The target is an archaeal peptidyl-tRNA hydrolase.

Target sequence: MTMVMVTRRDLKLSVGKLAAQCGHAVMECALRAKKEIPRSLEKYRREGARKIVLTVKNLKDLELLYDQVQGYGMICHLVRDAGHTEIPSGTVTVLGIGPASRKEIDKFTSELQLH

Starting nanobody, numbered sequentially along its chain: EVQLVESGGGLVQPGGSLTLSCAASGSISSFNTLAWYRQAPGKKRELVAGIFSDGDINYMDSVKGRFTISRDNAKNSVYLQMNSLRAEDTAVYYCAAILFKGGDLTAYWGQGTLVTVSS

This is the structural model for those sequences.
């Protein structure tokens, strides 16, 4: 079981801001998984709650990936920044995906760059 | 690099059928996803059906059992068979081909074909 956070290379977020945005993605994906797939979430946690941070080029690519993952039916969440610091309010920053099996996640993410 | 051209759209009565075709200018065998999207007036574009790299096929909930996506690699073509059409299926339908290349996504889109379902 794996969870993936996909970030945008074009935003150039500071380390602290990026970490917080990924944290939002993890929280929302985990909350949805608890409601929708609680046994899979429990398995994910028992296995060590593996997380991977990947990147895409820009917003268009992030939204395209979101469409495919959501259409496939995996747990996912688009994080929007509240606008407190570096970037405009409502900016899409991170796509959270999972928890899901490694086989399922690899369909969409196996070729993406590590952050 | 790849051009996609949709055809087969038109006016049809509720309960009717249409087959959409998407002709590619080159090979479709290497794409990670071949898909149909649609966009109704005033609405966001949505994924209707996709063929993924491992051969899995997925449909949006509202079209399951009514629509069938298929492909013919020899003809470089993707199809959407639409049966039991409803007024809510009225939209411009777009063919898309998605490739991972060098750690990035690349998407190729057709121009769209209009499907109108009305009595």

All structures and effects on binding described here come from computational prediction, not from laboratory measurement.

## Step 1: Ile98Gly

What happens when Ile98Gly removes a side chain from the binder's CDR3? The replacement is predicted to destabilize the complex severely. Ile98 rests against Leu64 and Gln68 on a target helix, whereas the glycine variant cannot be placed reliably. Lost packing and a looser loop may both contribute.

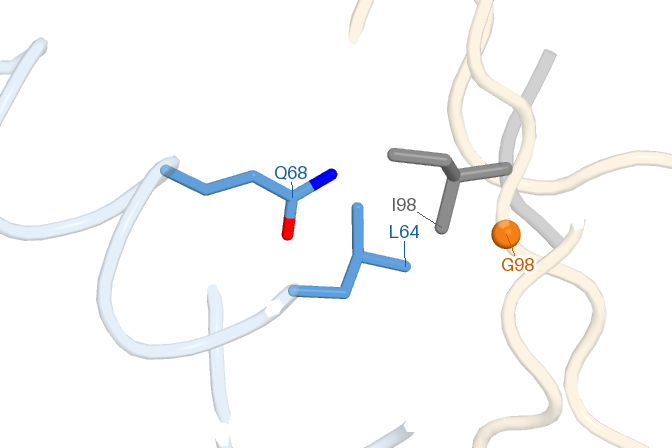
Ile98Gly near target Leu64 and Gln68, with the old side chain gray, the new residue orange and the target's residues blue. Here and below, any dashes link polar atoms that lie close in one sampled model; the discussion ignores those that don't recur across predictions.

## Step 2: Asn58Ser

How does a shorter polar residue, Asn58Ser, fare in CDR2? The predicted effect is positive, and this variant becomes the parent sequence. Serine keeps the hydrogen bond to the backbone of target Gly71 and leans on that residue instead of Tyr72. Binder Ile98 loses target Leu64, but framework Tyr37 gains a hydrogen bond to target Asp67, which binder Leu47 now touches. The smaller residue may let the framework settle better.

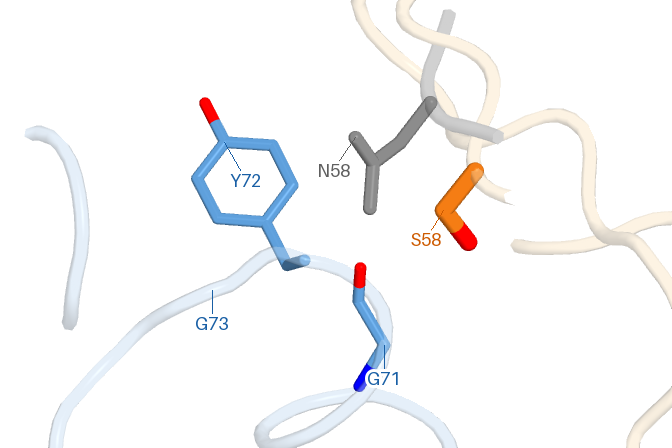
Asn58Ser beside target Gly71, Tyr72 and Gly73.

## Step 3: Phe52Leu

Does removing a CDR2 aromatic ring with Phe52Leu matter? Predicted binding is essentially unchanged, and the parent sequence keeps Phe52. Phenylalanine touches target Gln68, Gly71, Tyr72 and Phe108. Leucine retains the aromatic partners, suggesting that hydrophobic contact with them is this position's main job.

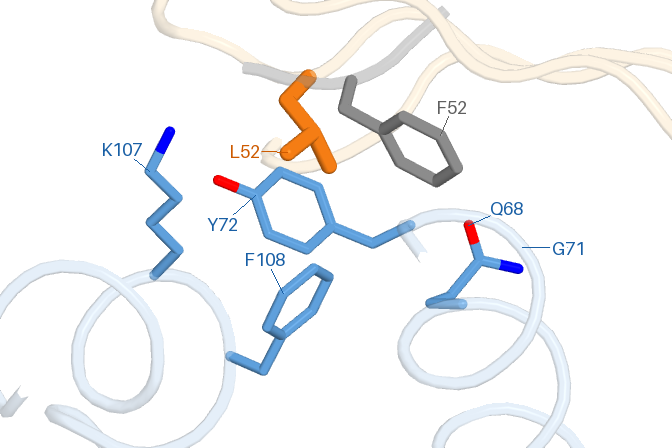
Phe52Leu among target Gln68, Gly71, Tyr72, Lys107 and Phe108.

## Step 4: Ile98Thr

What does the smaller, more polar Ile98Thr do in CDR3? It is computed to be unfavorable. Isoleucine lies against target Gln68, while threonine finds no lasting partner. The binder shifts, its Thr33 parts from target Gln68, and its Tyr37 loses the hydrogen bond to target Asp67. Ile98 thus appears to help seat the wider interface.

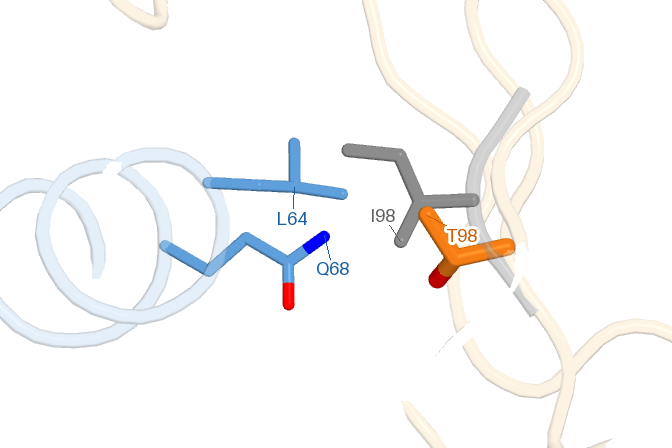
Ile98Thr beside target Leu64 and Gln68.

## Step 5: Phe52Glu

How is a negative charge, Phe52Glu, received in CDR2? It is predicted to diminish binding. Of the ring's target partners, glutamate keeps only Phe108, and it forms no salt bridge with nearby Lys107. A carboxylate is probably costly to bury against this aromatic patch.

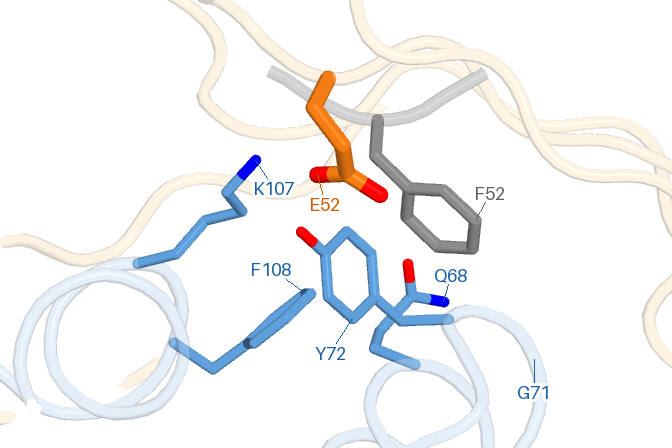
Phe52Glu with target Tyr72, Lys107 and Phe108.

## Step 6: Gly103Tyr

What follows when Gly103Tyr adds a ring to CDR3? The predicted effect is strongly negative. Glycine makes a backbone hydrogen bond with target Glu111. Tyrosine instead bonds to target Arg9 and the Lys57 backbone and touches Thr55 and Gln113, while binder Tyr37 loses target Asp67. Accommodating the ring seems to pull the binder out of a better arrangement.

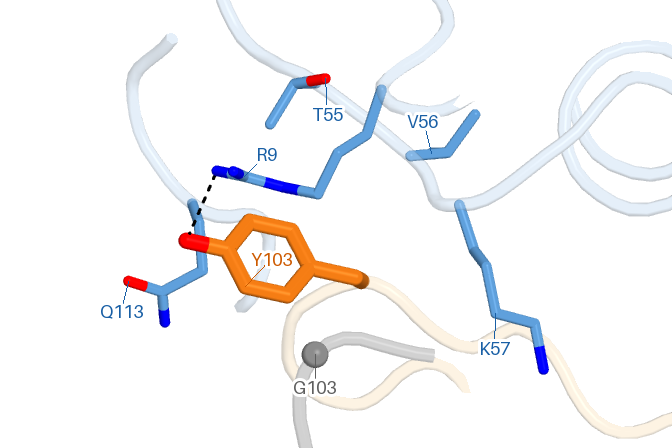
Gly103Tyr near target Arg9, Thr55, Lys57 and Gln113, with the old binder overlaid on the new pose.

## Step 7: Phe52Ser

Does a small polar residue, Phe52Ser, suit CDR2? The variant is inferior by the score. Serine holds none of the ring's contacts, including target Tyr72 and Phe108, and binder Asp54 stops packing against target Lys107. It is probably too short to cover the patch.

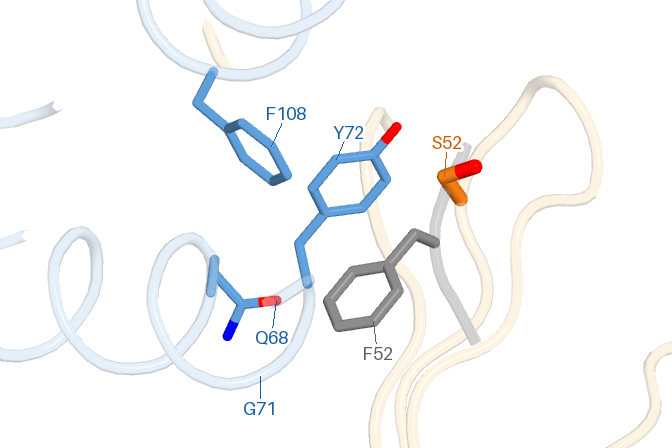
Phe52Ser facing target Gln68, Gly71, Tyr72 and Phe108.

## Step 8: Phe100Ile

What comes of trading a CDR3 ring for a branched chain with Phe100Ile? This is predicted to stabilize the complex, and Ile100 joins the parent sequence. Isoleucine preserves the contacts with target Phe108 and Glu111 and also reaches Leu112. Its compact shape may fit better where the target's helix gives way to a loop.

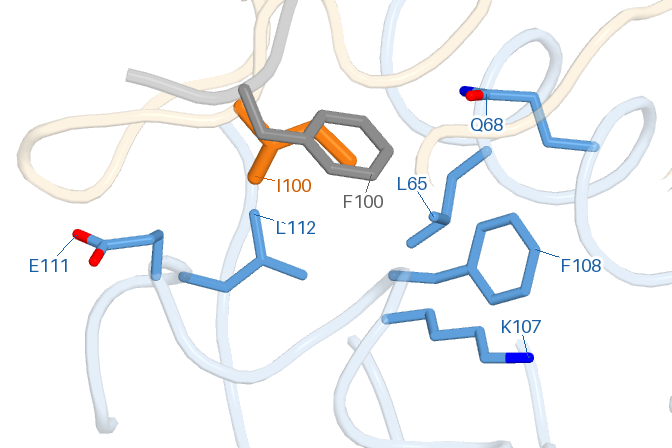
Phe100Ile near target Phe108, Glu111 and Leu112.

## Step 9: Thr33Gln/Phe52Tyr

How does Thr33Gln/Phe52Tyr, spanning CDR1 and CDR2, compare? The pair is computed to be unfavorable. Gln33 still touches target Gln68 but lacks threonine's hydrogen bond. Tyr52 bonds to the backbone of target Gln68 and lies against Tyr72, Lys107 and Phe108. Binder Tyr37 and Asp54 lose their hydrogen bonds to target Asp67 and Tyr72, respectively. Neither replacement can be blamed alone.

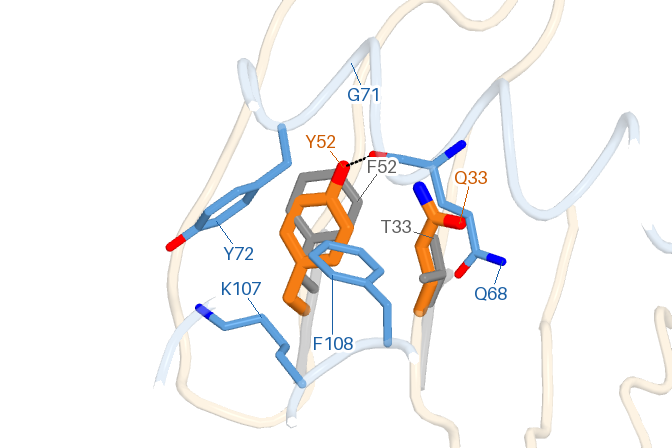
Thr33Gln/Phe52Tyr with target Gln68, Tyr72, Lys107 and Phe108.

## Step 10: Ile100Ala/Leu105Asn

What if Ile100Ala/Leu105Asn makes CDR3 less hydrophobic? The combination is predicted to diminish binding sharply. Ala100 keeps target Glu111 but loses Phe108 and Leu112. Asn105 only grazes target Asp61, Leu64 and Leu65, where leucine sits snugly. Lost nonpolar packing is the likely cause, though each replacement's share is unknown.

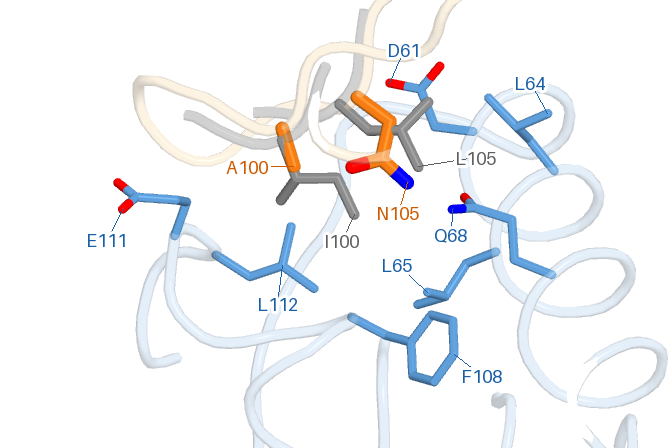
Ile100Ala/Leu105Asn with target Asp61, Leu64, Leu65, Phe108, Glu111 and Leu112.

## Step 11: Thr33Ile/Ser58Gly

What is the effect of removing hydroxyls from CDR1 and CDR2 with Thr33Ile/Ser58Gly? The pair is predicted to boost binding, and both enter the parent sequence. Ile33 rests on target Gln68 without threonine's hydrogen bond, and Gly58 merely brushes target Gly71, serine's packing partner. Binder Tyr37 now bonds to Gln68, and binder Asp56 gains a salt bridge with target Lys107. These gains may outweigh the losses, but neither replacement is tested alone.

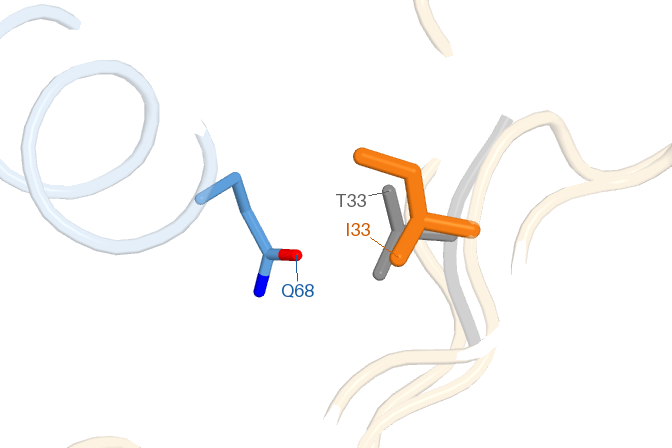
Thr33Ile beside target Gln68.

## Step 12: Phe52Asn

Can a neutral amide, Phe52Asn, serve in CDR2? It is predicted to destabilize the complex greatly. Asparagine gives up target Tyr72 and Phe108 and scarcely reaches Lys107. Binder Asp56 loses its hydrogen bond to Tyr72, and binder Ile98 and Leu105 leave target Leu64. This again suggests a need for hydrophobic bulk here.

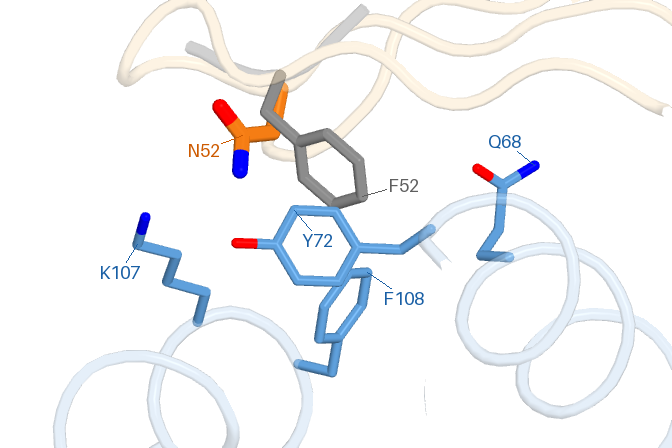
Phe52Asn among target Gln68, Tyr72, Lys107 and Phe108.

## Step 13: Asp56Val/Ile98Leu

Where does Asp56Val/Ile98Leu, in CDR2 and CDR3, lead? The predicted effect is negative. Valine still touches target Tyr72 but cannot reproduce aspartate's hydrogen bond to it or the salt bridge with target Lys107. Leu98 keeps target Gln68 and loses Leu64. Either the polar losses or the altered packing could be responsible.

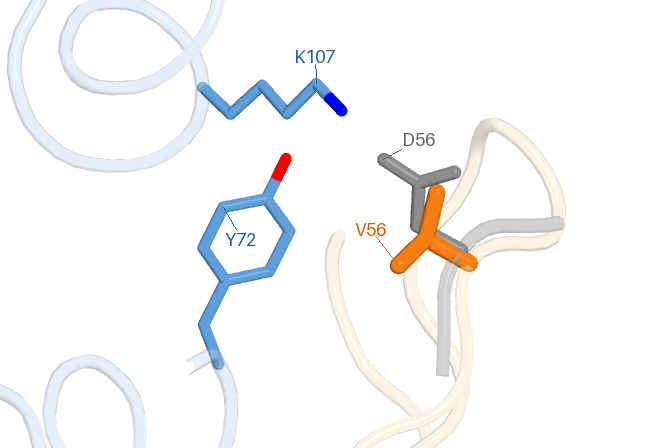
Asp56Val beside target Tyr72 and Lys107.

## Step 14: Ile33Leu

Does moving a methyl branch in CDR1 with Ile33Leu make a difference? The variant is far inferior by the score. Both isomers touch target Gln68, so that contact does not explain the gap. Binder Tyr37 loses its packing against target Asp67 and its hydrogen bond to Gln68, hinting that leucine's shape disturbs neighboring interactions.

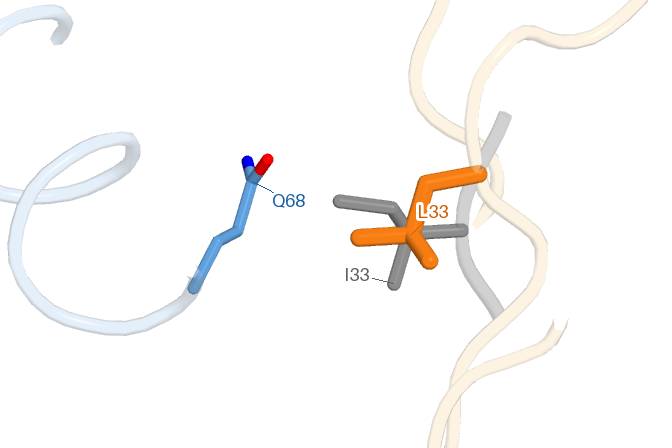
Ile33Leu next to target Gln68.

## Step 15: Tyr59Leu/Leu105Phe

How does Tyr59Leu/Leu105Phe, removing a ring from CDR2 and adding one to CDR3, perform? It is computed to be unfavorable. Leu59 preserves the backbone hydrogen bond with target Gly71. Phe105 keeps target Asp61, Leu64 and Leu65 but misses target Val56, and binder Asp56 stops packing against target Tyr72. This step cannot separate the two replacements.

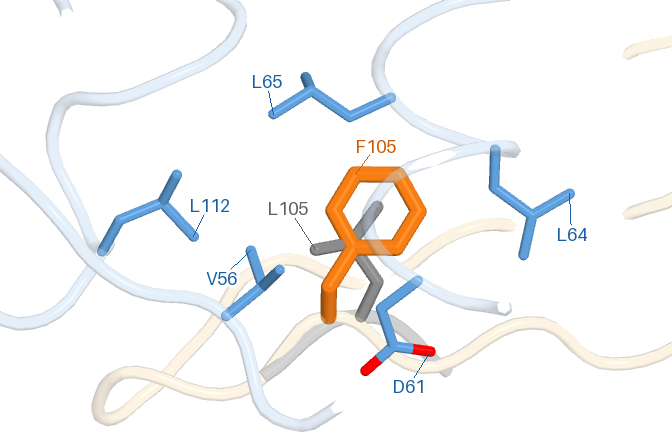
Leu105Phe among target Val56, Asp61, Leu64, Leu65 and Leu112.

## Step 16: Leu105Phe

What does Leu105Phe do in CDR3 by itself? It is predicted to diminish binding. Like leucine, the ring touches target Val56, Asp61, Leu64 and Leu65, but Leu64 loses binder Ile98 and meets binder Trp109 instead. The extra bulk may disturb the surrounding packing.

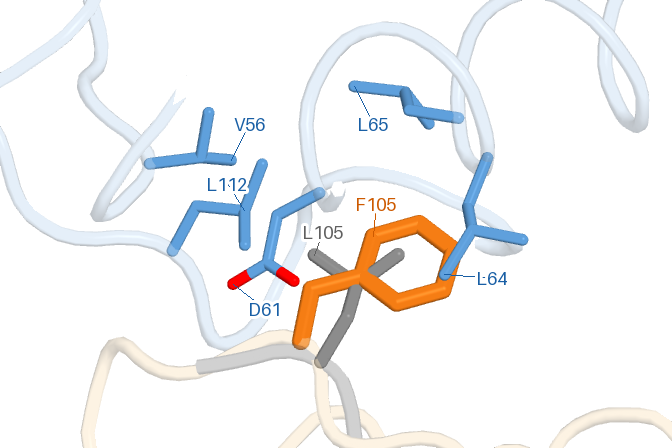
Leu105Phe with target Val56, Asp61, Leu64, Leu65 and Leu112.

## What the predictions favor

The best design comes from step 11 and carries Thr33Ile/Asn58Gly/Phe100Ile relative to the start, to which it is far superior by the score. Its interface is predicted with confidence.

Final sequence: EVQLVESGGGLVQPGGSLTLSCAASGSISSFNILAWYRQAPGKKRELVAGIFSDGDIGYMDSVKGRFTISRDNAKNSVYLQMNSLRAEDTAVYYCAAILIKGGDLTAYWGQGTLVTVSS

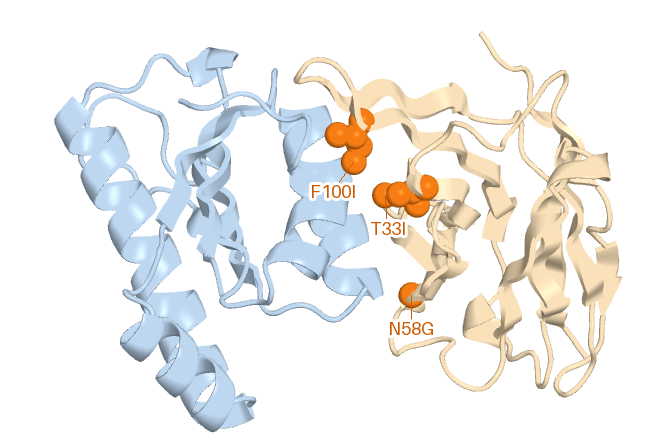
The final complex, with the target pale blue, the binder pale orange and side chains that differ from the start as orange spheres.

The predictions favor closely fitted hydrophobic side chains against the target's helices. Binder Ile33 and Ile98 meet target Gln68, with Ile98 also covering Leu64. Binder Leu105 fits against target Val56, Asp61, Leu64 and Leu65. Position 52 prefers phenylalanine or leucine against target Tyr72 and Phe108, position 100 prefers isoleucine to phenylalanine, and position 58 does well with a small residue.

Polar contacts surround this core. Binder Asp54 and Asp56 pair with target Lys107, binder Asp104 with target Arg9, and binder Lys44 with target Glu63. Binder Tyr37 hydrogen-bonds to target Gln68, while the backbones of binder Tyr59 and Gly103 bond to target Gly71 and Glu111, respectively.

In the binder, the predictions argue against glutamate, serine or asparagine at 52, glycine or threonine at 98, leucine at 33, tyrosine at 103 and phenylalanine at 105, and against stripping hydrophobic bulk from 100 and 105 together.